A lysine closes the glycine-rich loop of this site, the loop that in enzymes of this family cradles the phosphates of ATP. An aspartate sits a few positions earlier in the same loop, so a binder arriving here meets both charges almost at once. The target is thymidylate kinase from Nocardia terpenica, and the binder is a small helical protein of 94 residues. All the structures are models, and every effect on binding described here comes from a computed score of the interface, not from an experiment.

Target sequence: MPENSPDPLLICISGGDGSGKSTQVAALEKQLTDRGIHTATATIWDPFTDPFVAERLPFRTREDVFAYVRILGPGARGYFLFHWMRLAFDRALAHSPNILLINAYWYKYFATEIAHGADPKTLRACTQGFPTPHHTFYLRITPETALSRKHDRSDYESGYGDERTFIEFQRRSLRTLDELADELSWTPLDATLPPDDITDAILESLGPVRR
Starting binder: SEEMDEQIDELLENDPFDVYLVALNFFQDKLDEAEEEGDEEKAYFYDSAIFLLHFQGDESDDAEVVKSVGRVIFEDDPELLEEFVEFAKEKLNN

Computed backbone of the complex, before any changes:
């Protein structure tokens, strides 16, 4: 009986761009599934891969979404991002998993919209309906270190491009994520560690949660 | 268009992440210019281009991000595409 199923354990992986969120979600899903735990994931793009939703979308491709988002201002854009993330979240829950792994949740999009100049009070009001995950792991890395990992050449240097625009935007976004981390008591992890070590640390932390 | 795709593909012979950074810088310059001129419609447009680059940038293939955003932003503006290509060639040459 569906009403007899335990509520799913909600686990969010948060962090800035380049912190490895998707890598960790994929690794955790594999390891939990290998342990026989029914595990689902939720990311903002899931409506394109959910068979029921995808066939009913007014968008055929991600580029159609991009064309639509282009006409939205910061106020309307935030509503769309939260709407889309909530759809993905609700669809993942409808599969009645034991564990739901949430990639970024509303946290990333709240932070990036504020970095683009959106009003924090208006955006925060829109988040009231999102349940707080039981655990949120915060993959912490500086924008400079994240950049050096993407270049993956010799020593990091300011090549031909001005990386300040990227770094300044990411710093603004990370300030908001840091504030959420304090407010919501996220568990910080050093994103510069090898990915397998990060996965192991998360799994060790979750061990008591076989509920 | 095919012509736009070819111009962007030529730029992507460079490291795609470097082209991505150049694109961010280009649209930031355009946004700053539009704000200084008080042109709210242009500022809105260039802010959306910056947004799209960041929205896709996490965990995505940088070359595909640049091409996707390029198609959306430049689709009916060959003059803006030309400006971008010239800007990018200068930055990527140094």
């Amino acid at each position: 009986m569906p009403e007899n199923s335990p509520d799913p354990l909600l686990i969010c992986i948060s962090g800035g761009d380049g912190s490895g969120k998707s890598t960790q979600v994929a690794a955790l899903e594999k390891q939990l599934t290998d342990r026989g735990i029914h595990t689902a994931t939720a990311t903002i793009w899931d409506p394109f891969t959910d068979p029921f939703v995808a066939e009913r979308l007014p968008f055929r491709t991600r580029e159609d979404v991009f064309a639509y988002v282009r006409i939205l201002g910061p106020g309307a854009r935030g509503y769309f991002l939260f709407h889309w993330m909530r759809l993905a979240f609700d669809r993942a829950l409808a599969h009645s998993p034991n564990i739901l792994l949430i990639n970024a949740y509303w946290y990333k999009y709240f932070a990036t919209e504020i970095a683009h100049g959106a009003d924090p009070k208006t955006l925060r009001a829109c988040t009231q309906g999102f349940p707080t995950p039981h655990h949120t792991f915060y993959l912490r890395i500086t924008p400079e270190t994240a950049l050096s990992r993407k270049h993956d050449r010799s020593d990091y240097e300011s090549g031909y491009g001005d990386e300040r625009t990227f770094i300044e935007f990411q710093r603004r976004s990370l300030r908001t994520l840091d504030e959420l981390a304090d407010e919501l008591s996220w568990t910080p992890l050093d994103a510069t560690l090898p990915p397998d070590d990060i996965t192991d640390a998360i799994l060790e932390s979750l061990g008591p949660v076989r509920r | 268009s095919e012509e736009m795709d070819e111009q962007i593909d030529e730029l992507l012979e460079n490291d795609p992440f470097d082209v991505y950074l150049v694109a961010l810088n280009f649209f930031q310059d355009k946004l700053d210019e539009a704000e200084e001129e008080g042109d709210e419609e242009k500022a809105y447009f260039y802010d959306s281009a910056i947004f799209l680059l960041h929205f896709q940038g996490d965990e995505s293939d940088d070359a595909e991000v640049v091409k996707s955003v390029g198609r959306v932003i430049f689709e009916d503006d060959p003059e803006l595409l030309e400006e971008f290509v010239e800007f990018a060639k200068e930055k990527l040459n140094n």

The lysine is target Lys21 and the aspartate is target Asp17. In the starting model, binder Asp58 formed a salt bridge with Lys21 while lying close to the like-charged Asp17. Around that loop, the binder's second helix covered target Phe166 and Leu147, its third helix ran across target Phe66, Val69, Leu81 and His116, and its fourth lay near target Glu63 and Arg70.

The first round made one mutation, Val72→Ile, on the binder's fourth helix. Val72 had rested against target Phe66 and made a backbone hydrogen bond to target Arg70. Predicted affinity was higher than for the starting design, so Ile72 was carried forward. It touched target Phe66, Ala67 and Arg70, though the backbone bond was no longer seen. The larger nonpolar side chain probably covered a little more of the surface.

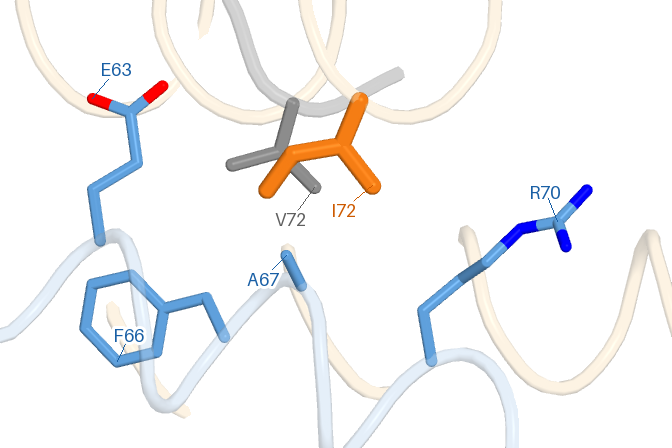
Val72→Ile in close-up, with the old side chain in gray, the new one in orange and target residues Glu63, Phe66, Ala67 and Arg70 in blue. Each close-up shows one of several predicted models, with close polar atoms joined by dashes; some don't hold up in repeat predictions, and the text doesn't count them.

The next round combined Val65→Thr with Ile72→Val, the second of which restored the original residue. Val65, also on the fourth helix, had made no steady contact with the target; Ile72 had the contacts just described. The pair ranked better than the running best and replaced it. Thr65 only grazed target Phe66, while Val72 lay against target Glu63, Phe66 and Ala67 and regained its backbone bond to Arg70. Since Ile72 had been an improvement on its own, Thr65 may have contributed, but the two mutations were not separated.

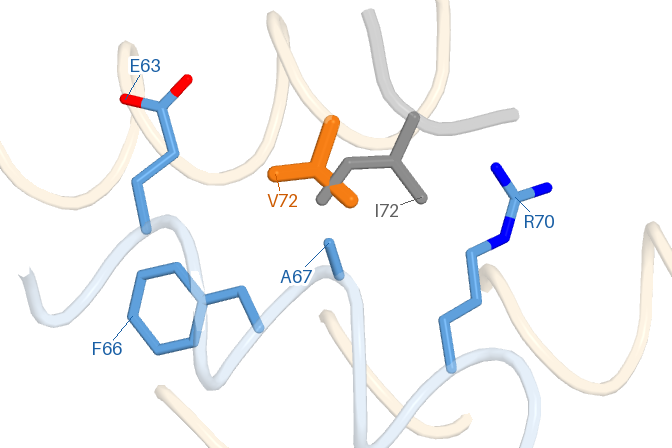
Ile72→Val in close-up, with target residues Glu63, Phe66, Ala67 and Arg70.

Three mutations followed together: Leu24→Asn, Glu59→Asn and Lys91→Leu. Leu24, on the second helix, had sat against target Thr165 and Phe166; Glu59, in the loop after the third helix, had formed a salt bridge with target Arg62; Lys91, near the end of the chain, had made only slight contact with target Tyr160 and Asp162. The set was predicted to be strongly deleterious, and the running best stood. Asn24 and Asn59 were left with marginal contacts, and target Arg62 lost its ionic partner. A polar group against Phe166 and a missing charge at Arg62 are both plausible causes, but the round cannot divide the blame.

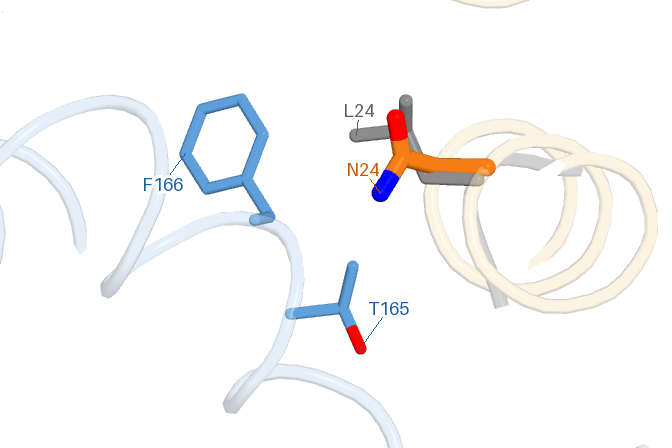
Leu24→Asn in close-up, with target residues Thr165 and Phe166.

Gln28→Arg, Ala49→Gly and Arg71→Phe were then tried as a group. Gln28 and Ala49 had lightly touched target Thr165 and Arg70 respectively, whereas Arg71, on the fourth helix, had held target Glu63 through a salt bridge. Predicted affinity was lower than that of the running best, which was kept. Arg28 and Gly49 made much the same light contacts as before, but Phe71 merely brushed Glu63. The likeliest reason is that phenylalanine has no charge to offer a glutamate, though the mutations came together.

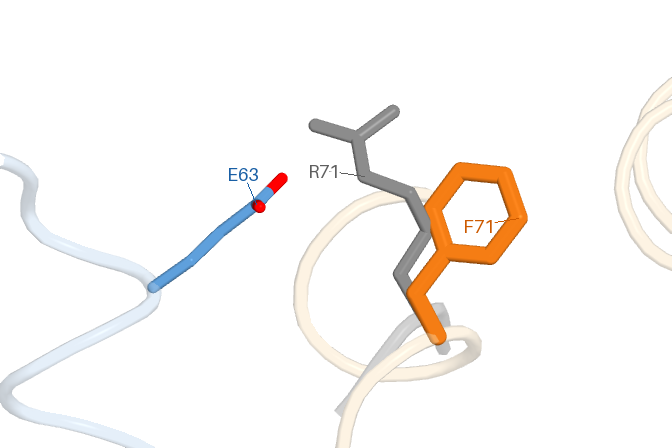
Arg71→Phe in close-up, with target residue Glu63.

Another triple joined Asp15→Leu, Leu21→Val and Ile73→Ala. Asp15 had been at the fringe of target Lys150, Leu21 had covered target Leu147 and Phe166, and Ile73 had both touched target Arg70 and made a backbone hydrogen bond to it. This set was expected to hurt binding relative to the running best, and was dropped. Leu15 had no steady contact, Val21 met Leu147 and Glu163 but no longer Phe166, and Ala73 was reduced to a glancing touch on Arg70. Smaller nonpolar side chains at 21 and 73 probably left surface uncovered, but which mutation mattered most is unknown.

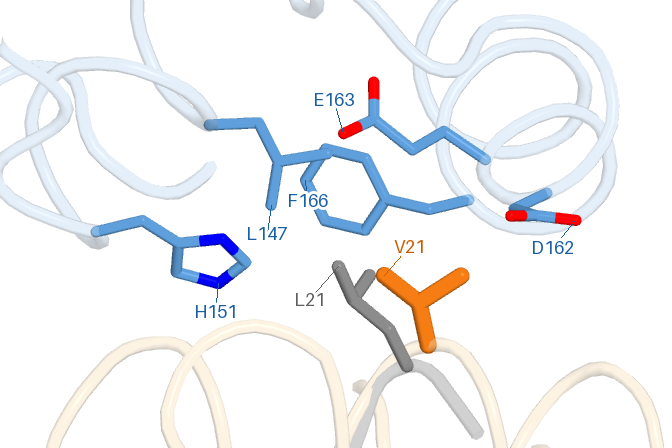
Leu21→Val in close-up, with target residues Leu147, His151, Asp162, Glu163 and Phe166.

Glu59→Thr was tested alone, at the loop position whose glutamate formed the salt bridge with target Arg62. It ranked worse than the running best, so Glu59 stayed. Thr59 did hydrogen-bond to target Trp45 and Arg62, yet those contacts did not make up the difference. Threonine is neutral, and the lost negative charge opposite Arg62 is the likely reason.

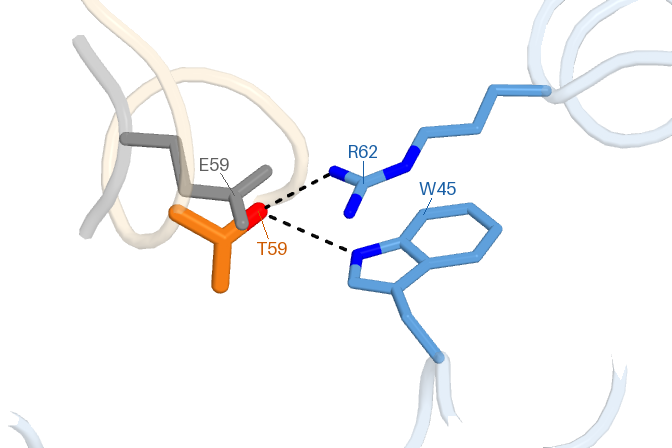
Glu59→Thr in close-up, with target residues Trp45 and Arg62.

The following round changed three residues of the third helix: Phe45→Asn, Phe55→Leu and Gln56→Met. Phe45 had made a backbone hydrogen bond to target Arg70. Phe55 had been buried among target Trp45, Phe66, Val69, Leu81 and Tyr109, and Gln56 had just reached Phe66. The combination was predicted to boost binding by a large margin, and it became the running best. Asn45 kept the backbone bond and added one from its side chain to Arg70. Leu55 touched fewer residues, Leu81 and Tyr109, with a backbone hydrogen bond to target Lys108, while Met56 covered Trp45 and Phe66. Replacing a polar side chain with a nonpolar one beside two aromatic rings probably helped, but this round alone cannot apportion the gain.

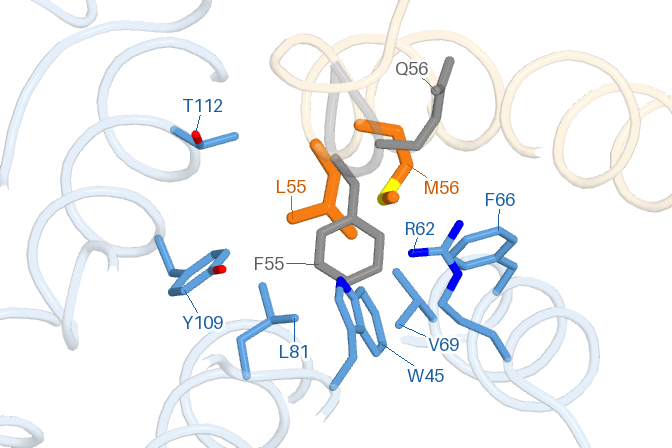
Phe55→Leu and Gln56→Met in close-up, with target residues Trp45, Arg62, Phe66, Val69, Leu81, Tyr109 and Thr112.

Asp58→Glu and Arg71→Gln came next. Asp58 was the loop residue paired with target Lys21, and its side chain also hydrogen-bonded to the backbone of target Gly18; Arg71 still held target Glu63. The pair was predicted to diminish binding compared with the running best, and neither was kept. Glu58 retained those contacts and added a backbone hydrogen bond to target Lys150, but Gln71 only skimmed Glu63. Loss of the positive charge at 71 is the more visible change, though a cost from the longer acid at 58 cannot be excluded.

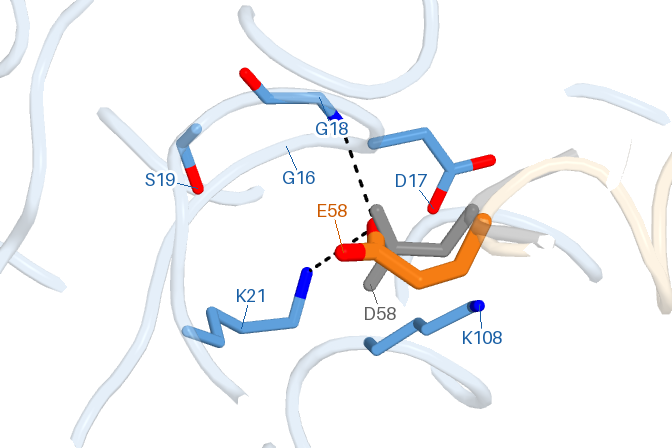
Asp58→Glu in close-up, with target residues Gly16, Asp17, Gly18, Ser19, Lys21 and Lys108.

Phe51→Arg was a single mutation in the middle of the third helix. Phe51 had nestled among target Val69, Arg77, Leu81, Thr112, Glu113 and His116. Predicted affinity was lower, and Phe51 remained in the running best. Arg51 kept contact with His116 and made a backbone hydrogen bond to Arg77, but gave up the rest of that surface. A charged side chain probably suits this partly nonpolar patch poorly, all the more with Arg77 close by.

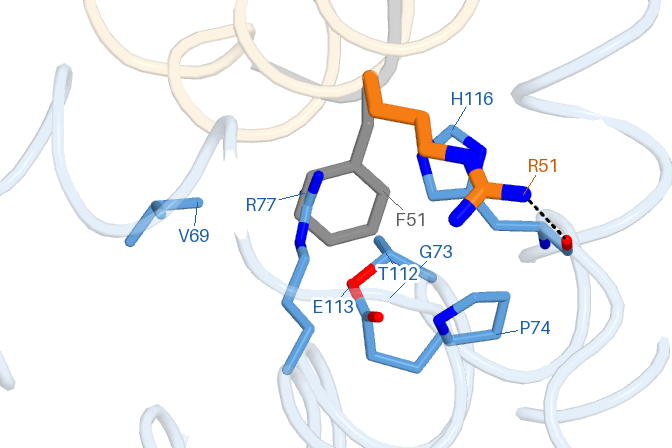
Phe51→Arg in close-up, with target residues Val69, Gly73, Pro74, Arg77, Thr112, Glu113 and His116.

Tyr44→His and Glu59→Met were paired. Tyr44, at the start of the third helix, had used its side chain to hydrogen-bond to the backbone of target Ile71, and Glu59 again had its salt bridge with target Arg62. Together they were expected to hurt, and the running best was unchanged. His44 no longer reached Ile71 and met Arg70 only weakly, while Met59 made little of Arg62. Methionine cannot supply the missing charge at 59, but the cost of His44 remains mixed in.

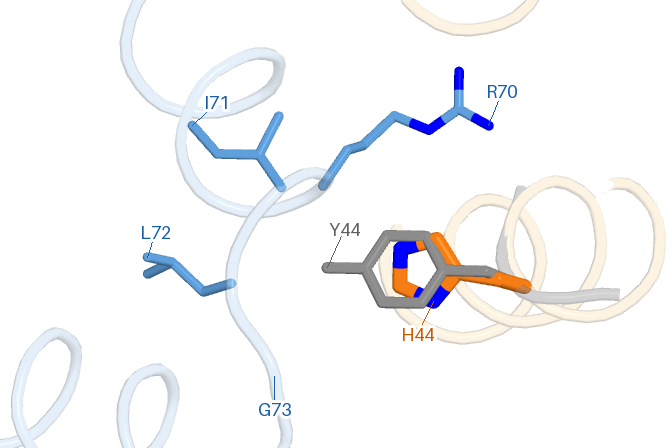
Tyr44→His in close-up, with target residues Arg70, Ile71, Leu72 and Gly73.

Ala49→Asn, Glu59→Ser and Asp61→Asn formed another triple. Ala49 had brushed target Arg70, while Glu59 and Asp61 had formed salt bridges with target Arg62 and Lys150. The set ranked far worse than the running best and was discarded. Asn49 gained a hydrogen bond to Arg70, but binder Asn45 lost both of its own, and Ser59 and Asn61 had only faint contacts. Removing two negative charges that faced positive residues is the likely cause, in proportions unknown.

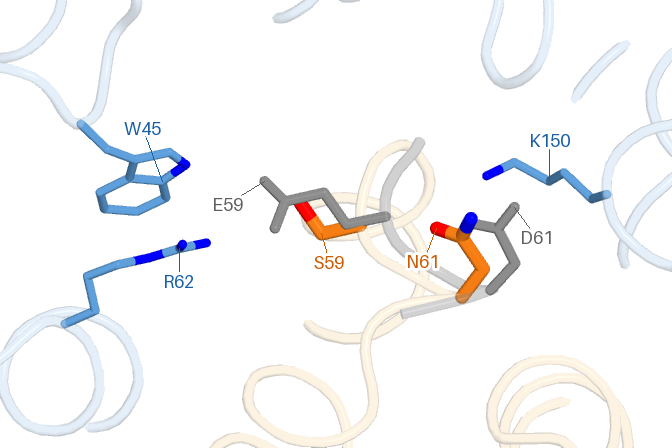
Glu59→Ser and Asp61→Asn in close-up, with target residues Trp45, Arg62 and Lys150.

Met56→Ala isolated one of the third-helix positions. Met56 had covered target Trp45 and Phe66. The mutation was predicted to be deleterious, and Met56 stayed. Ala56 had no steady contact with the target, so the short side chain probably left the two aromatic residues exposed.

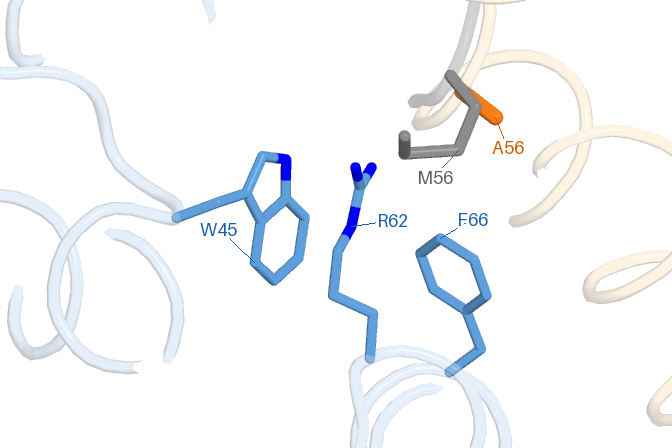
Met56→Ala in close-up, with target residues Trp45, Arg62 and Phe66.

In the next round, Val22→Ala joined Arg71→Lys. Val22 had no steady target contact, and Arg71 had its salt bridge with target Glu63. The result was predicted to be neutral, and the running best was left as it was. Ala22 was equally idle, while Lys71 preserved both the salt bridge and the close contact with Glu63, as expected if positive charge is what counts there.

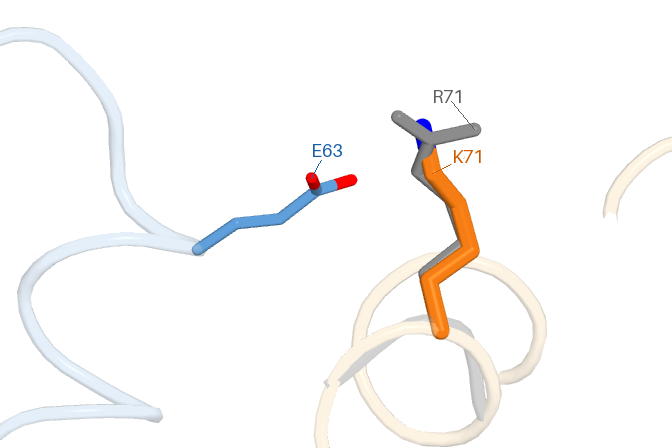
Arg71→Lys in close-up, with target residue Glu63.

Leu52→Arg and Ile73→Met were then introduced together. Leu52, on the third helix, had lain against target Phe66 and Arg70; Ile73 had made its backbone hydrogen bond to Arg70. Predicted affinity fell sharply, and both were rejected. Arg52 still touched Phe66 and Arg70, and Val69 too, but it brought like charge close to Arg70. Met73 lost its steady contact, and Asn45 lost both hydrogen bonds to Arg70. Charge repulsion is a reasonable suspect, with Met73 a possible accomplice.

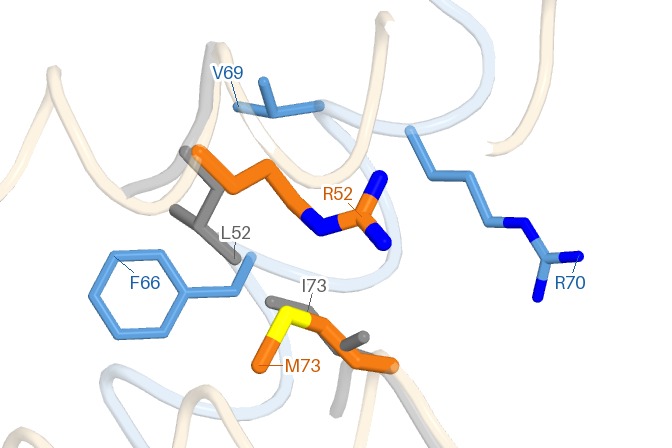
Leu52→Arg and Ile73→Met in close-up, with target residues Phe66, Val69 and Arg70.

Phe17→Trp, Asp18→Trp and Ile50→Leu made up another set. Phe17 had covered target Leu147, Lys150, His151 and Phe166, Asp18 had grazed His151, and Ile50 had rested on target His116. The trio ranked worse than the running best and was not kept. Trp17 held most of its contacts but not Lys150, Trp18 found target Tyr156, and Leu50 had a looser hold on His116. Binder Asp61 also lost its salt bridge with Lys150. Extra aromatic bulk evidently brought no predicted benefit, and the contacts do not single out a cause.

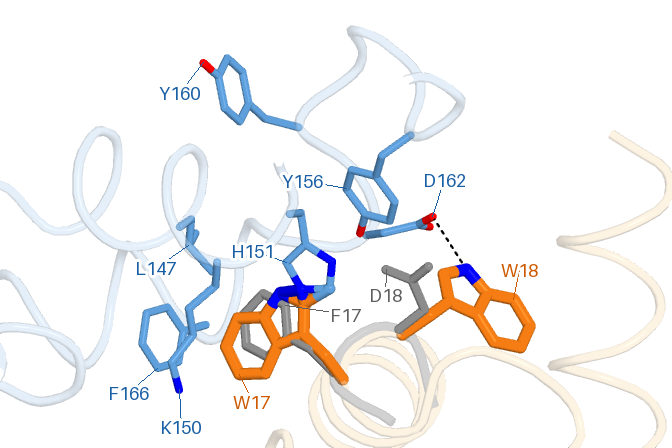
Phe17→Trp and Asp18→Trp in close-up, with target residues Leu147, Lys150, His151, Tyr156, Tyr160, Asp162 and Phe166.

Ala49→Glu, Leu55→Phe and Leu92→Gln followed. Ala49 had skimmed target Arg70, Leu55 had touched target Leu81 and Tyr109, and Leu92 had no steady contact. The group was predicted to weaken binding, so the running best held. Yet Glu49 formed a salt bridge with Arg70, Phe55 regained its broad aromatic contacts, and Gln92 hydrogen-bonded to target Tyr160. Hydrogen bonds from binder Asn25, Tyr44 and Asn45 were lost elsewhere, but the contacts do not clearly explain the result.

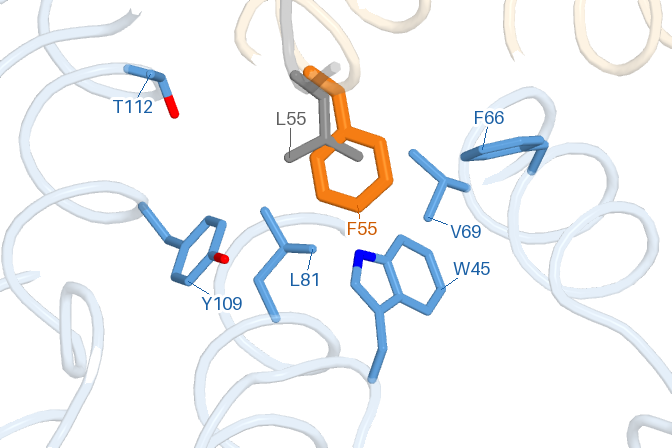
Leu55→Phe in close-up, with target residues Trp45, Phe66, Val69, Leu81, Tyr109 and Thr112.

Gly57→Gln was tried by itself, in the loop just before Asp58. Gly57 had made only light contact with target Asp17 and Lys150. The mutation was predicted to be deleterious, and glycine was retained. Gln57 touched Asp17, Phe166 and Gln170 and made a backbone hydrogen bond to Lys150, while binder Tyr20 lost its contact with Phe166. The added contacts leave the lower ranking unexplained.

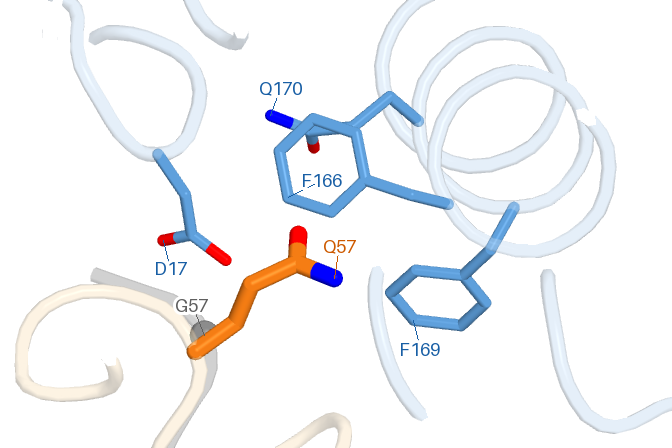
Gly57→Gln in close-up, with target residues Asp17, Phe166, Phe169 and Gln170.

The overall best was the design that first combined Asn45, Leu55 and Met56, on a background already carrying Thr65. Its predicted affinity was far higher than that of the starting binder, from which it differs at those four positions; Val72 ended as it began.

Final binder: SEEMDEQIDELLENDPFDVYLVALNFFQDKLDEAEEEGDEEKAYNYDSAIFLLHLMGDESDDAETVKSVGRVIFEDDPELLEEFVEFAKEKLNN

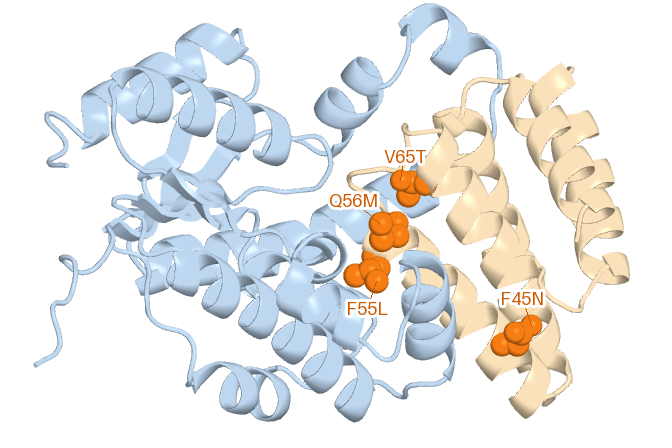
The whole final complex, with the target in pale blue, the binder in pale orange and the side chains that differ from the start as orange spheres.

For this target, the predictions favor a nonpolar third helix bordered by well-placed charges. Position 56 wants a sizable nonpolar side chain over target Trp45 and Phe66, since methionine outranked alanine in a direct test. Position 51 favors phenylalanine over arginine, and leucine looks sound at 52, where arginine was part of a badly ranked pair. Asn45 and Leu55 belong to the most successful combination, but neither was tested alone, and the same caution covers Thr65. At 72, both valine and isoleucine were accepted.

The charges should answer the target's own. Position 59 favors glutamate opposite Arg62: threonine alone ranked worse, and asparagine, methionine and serine all appeared in losing groups. Position 71 favors arginine or lysine facing Glu63, while the combinations with phenylalanine or glutamine there did worse. Aspartates at 58 and 61 suit Lys21 and Lys150, though their replacements were never isolated. Less certain still, the predictions lean toward keeping Phe17, Leu21 and Leu24 near Phe166, Tyr44 beside Ile71, and Ile73 by Arg70. What they advise against is positive charge at 51 or 52, neutral side chains at 59, and glutamine in place of Gly57, even when a change appears to add contacts.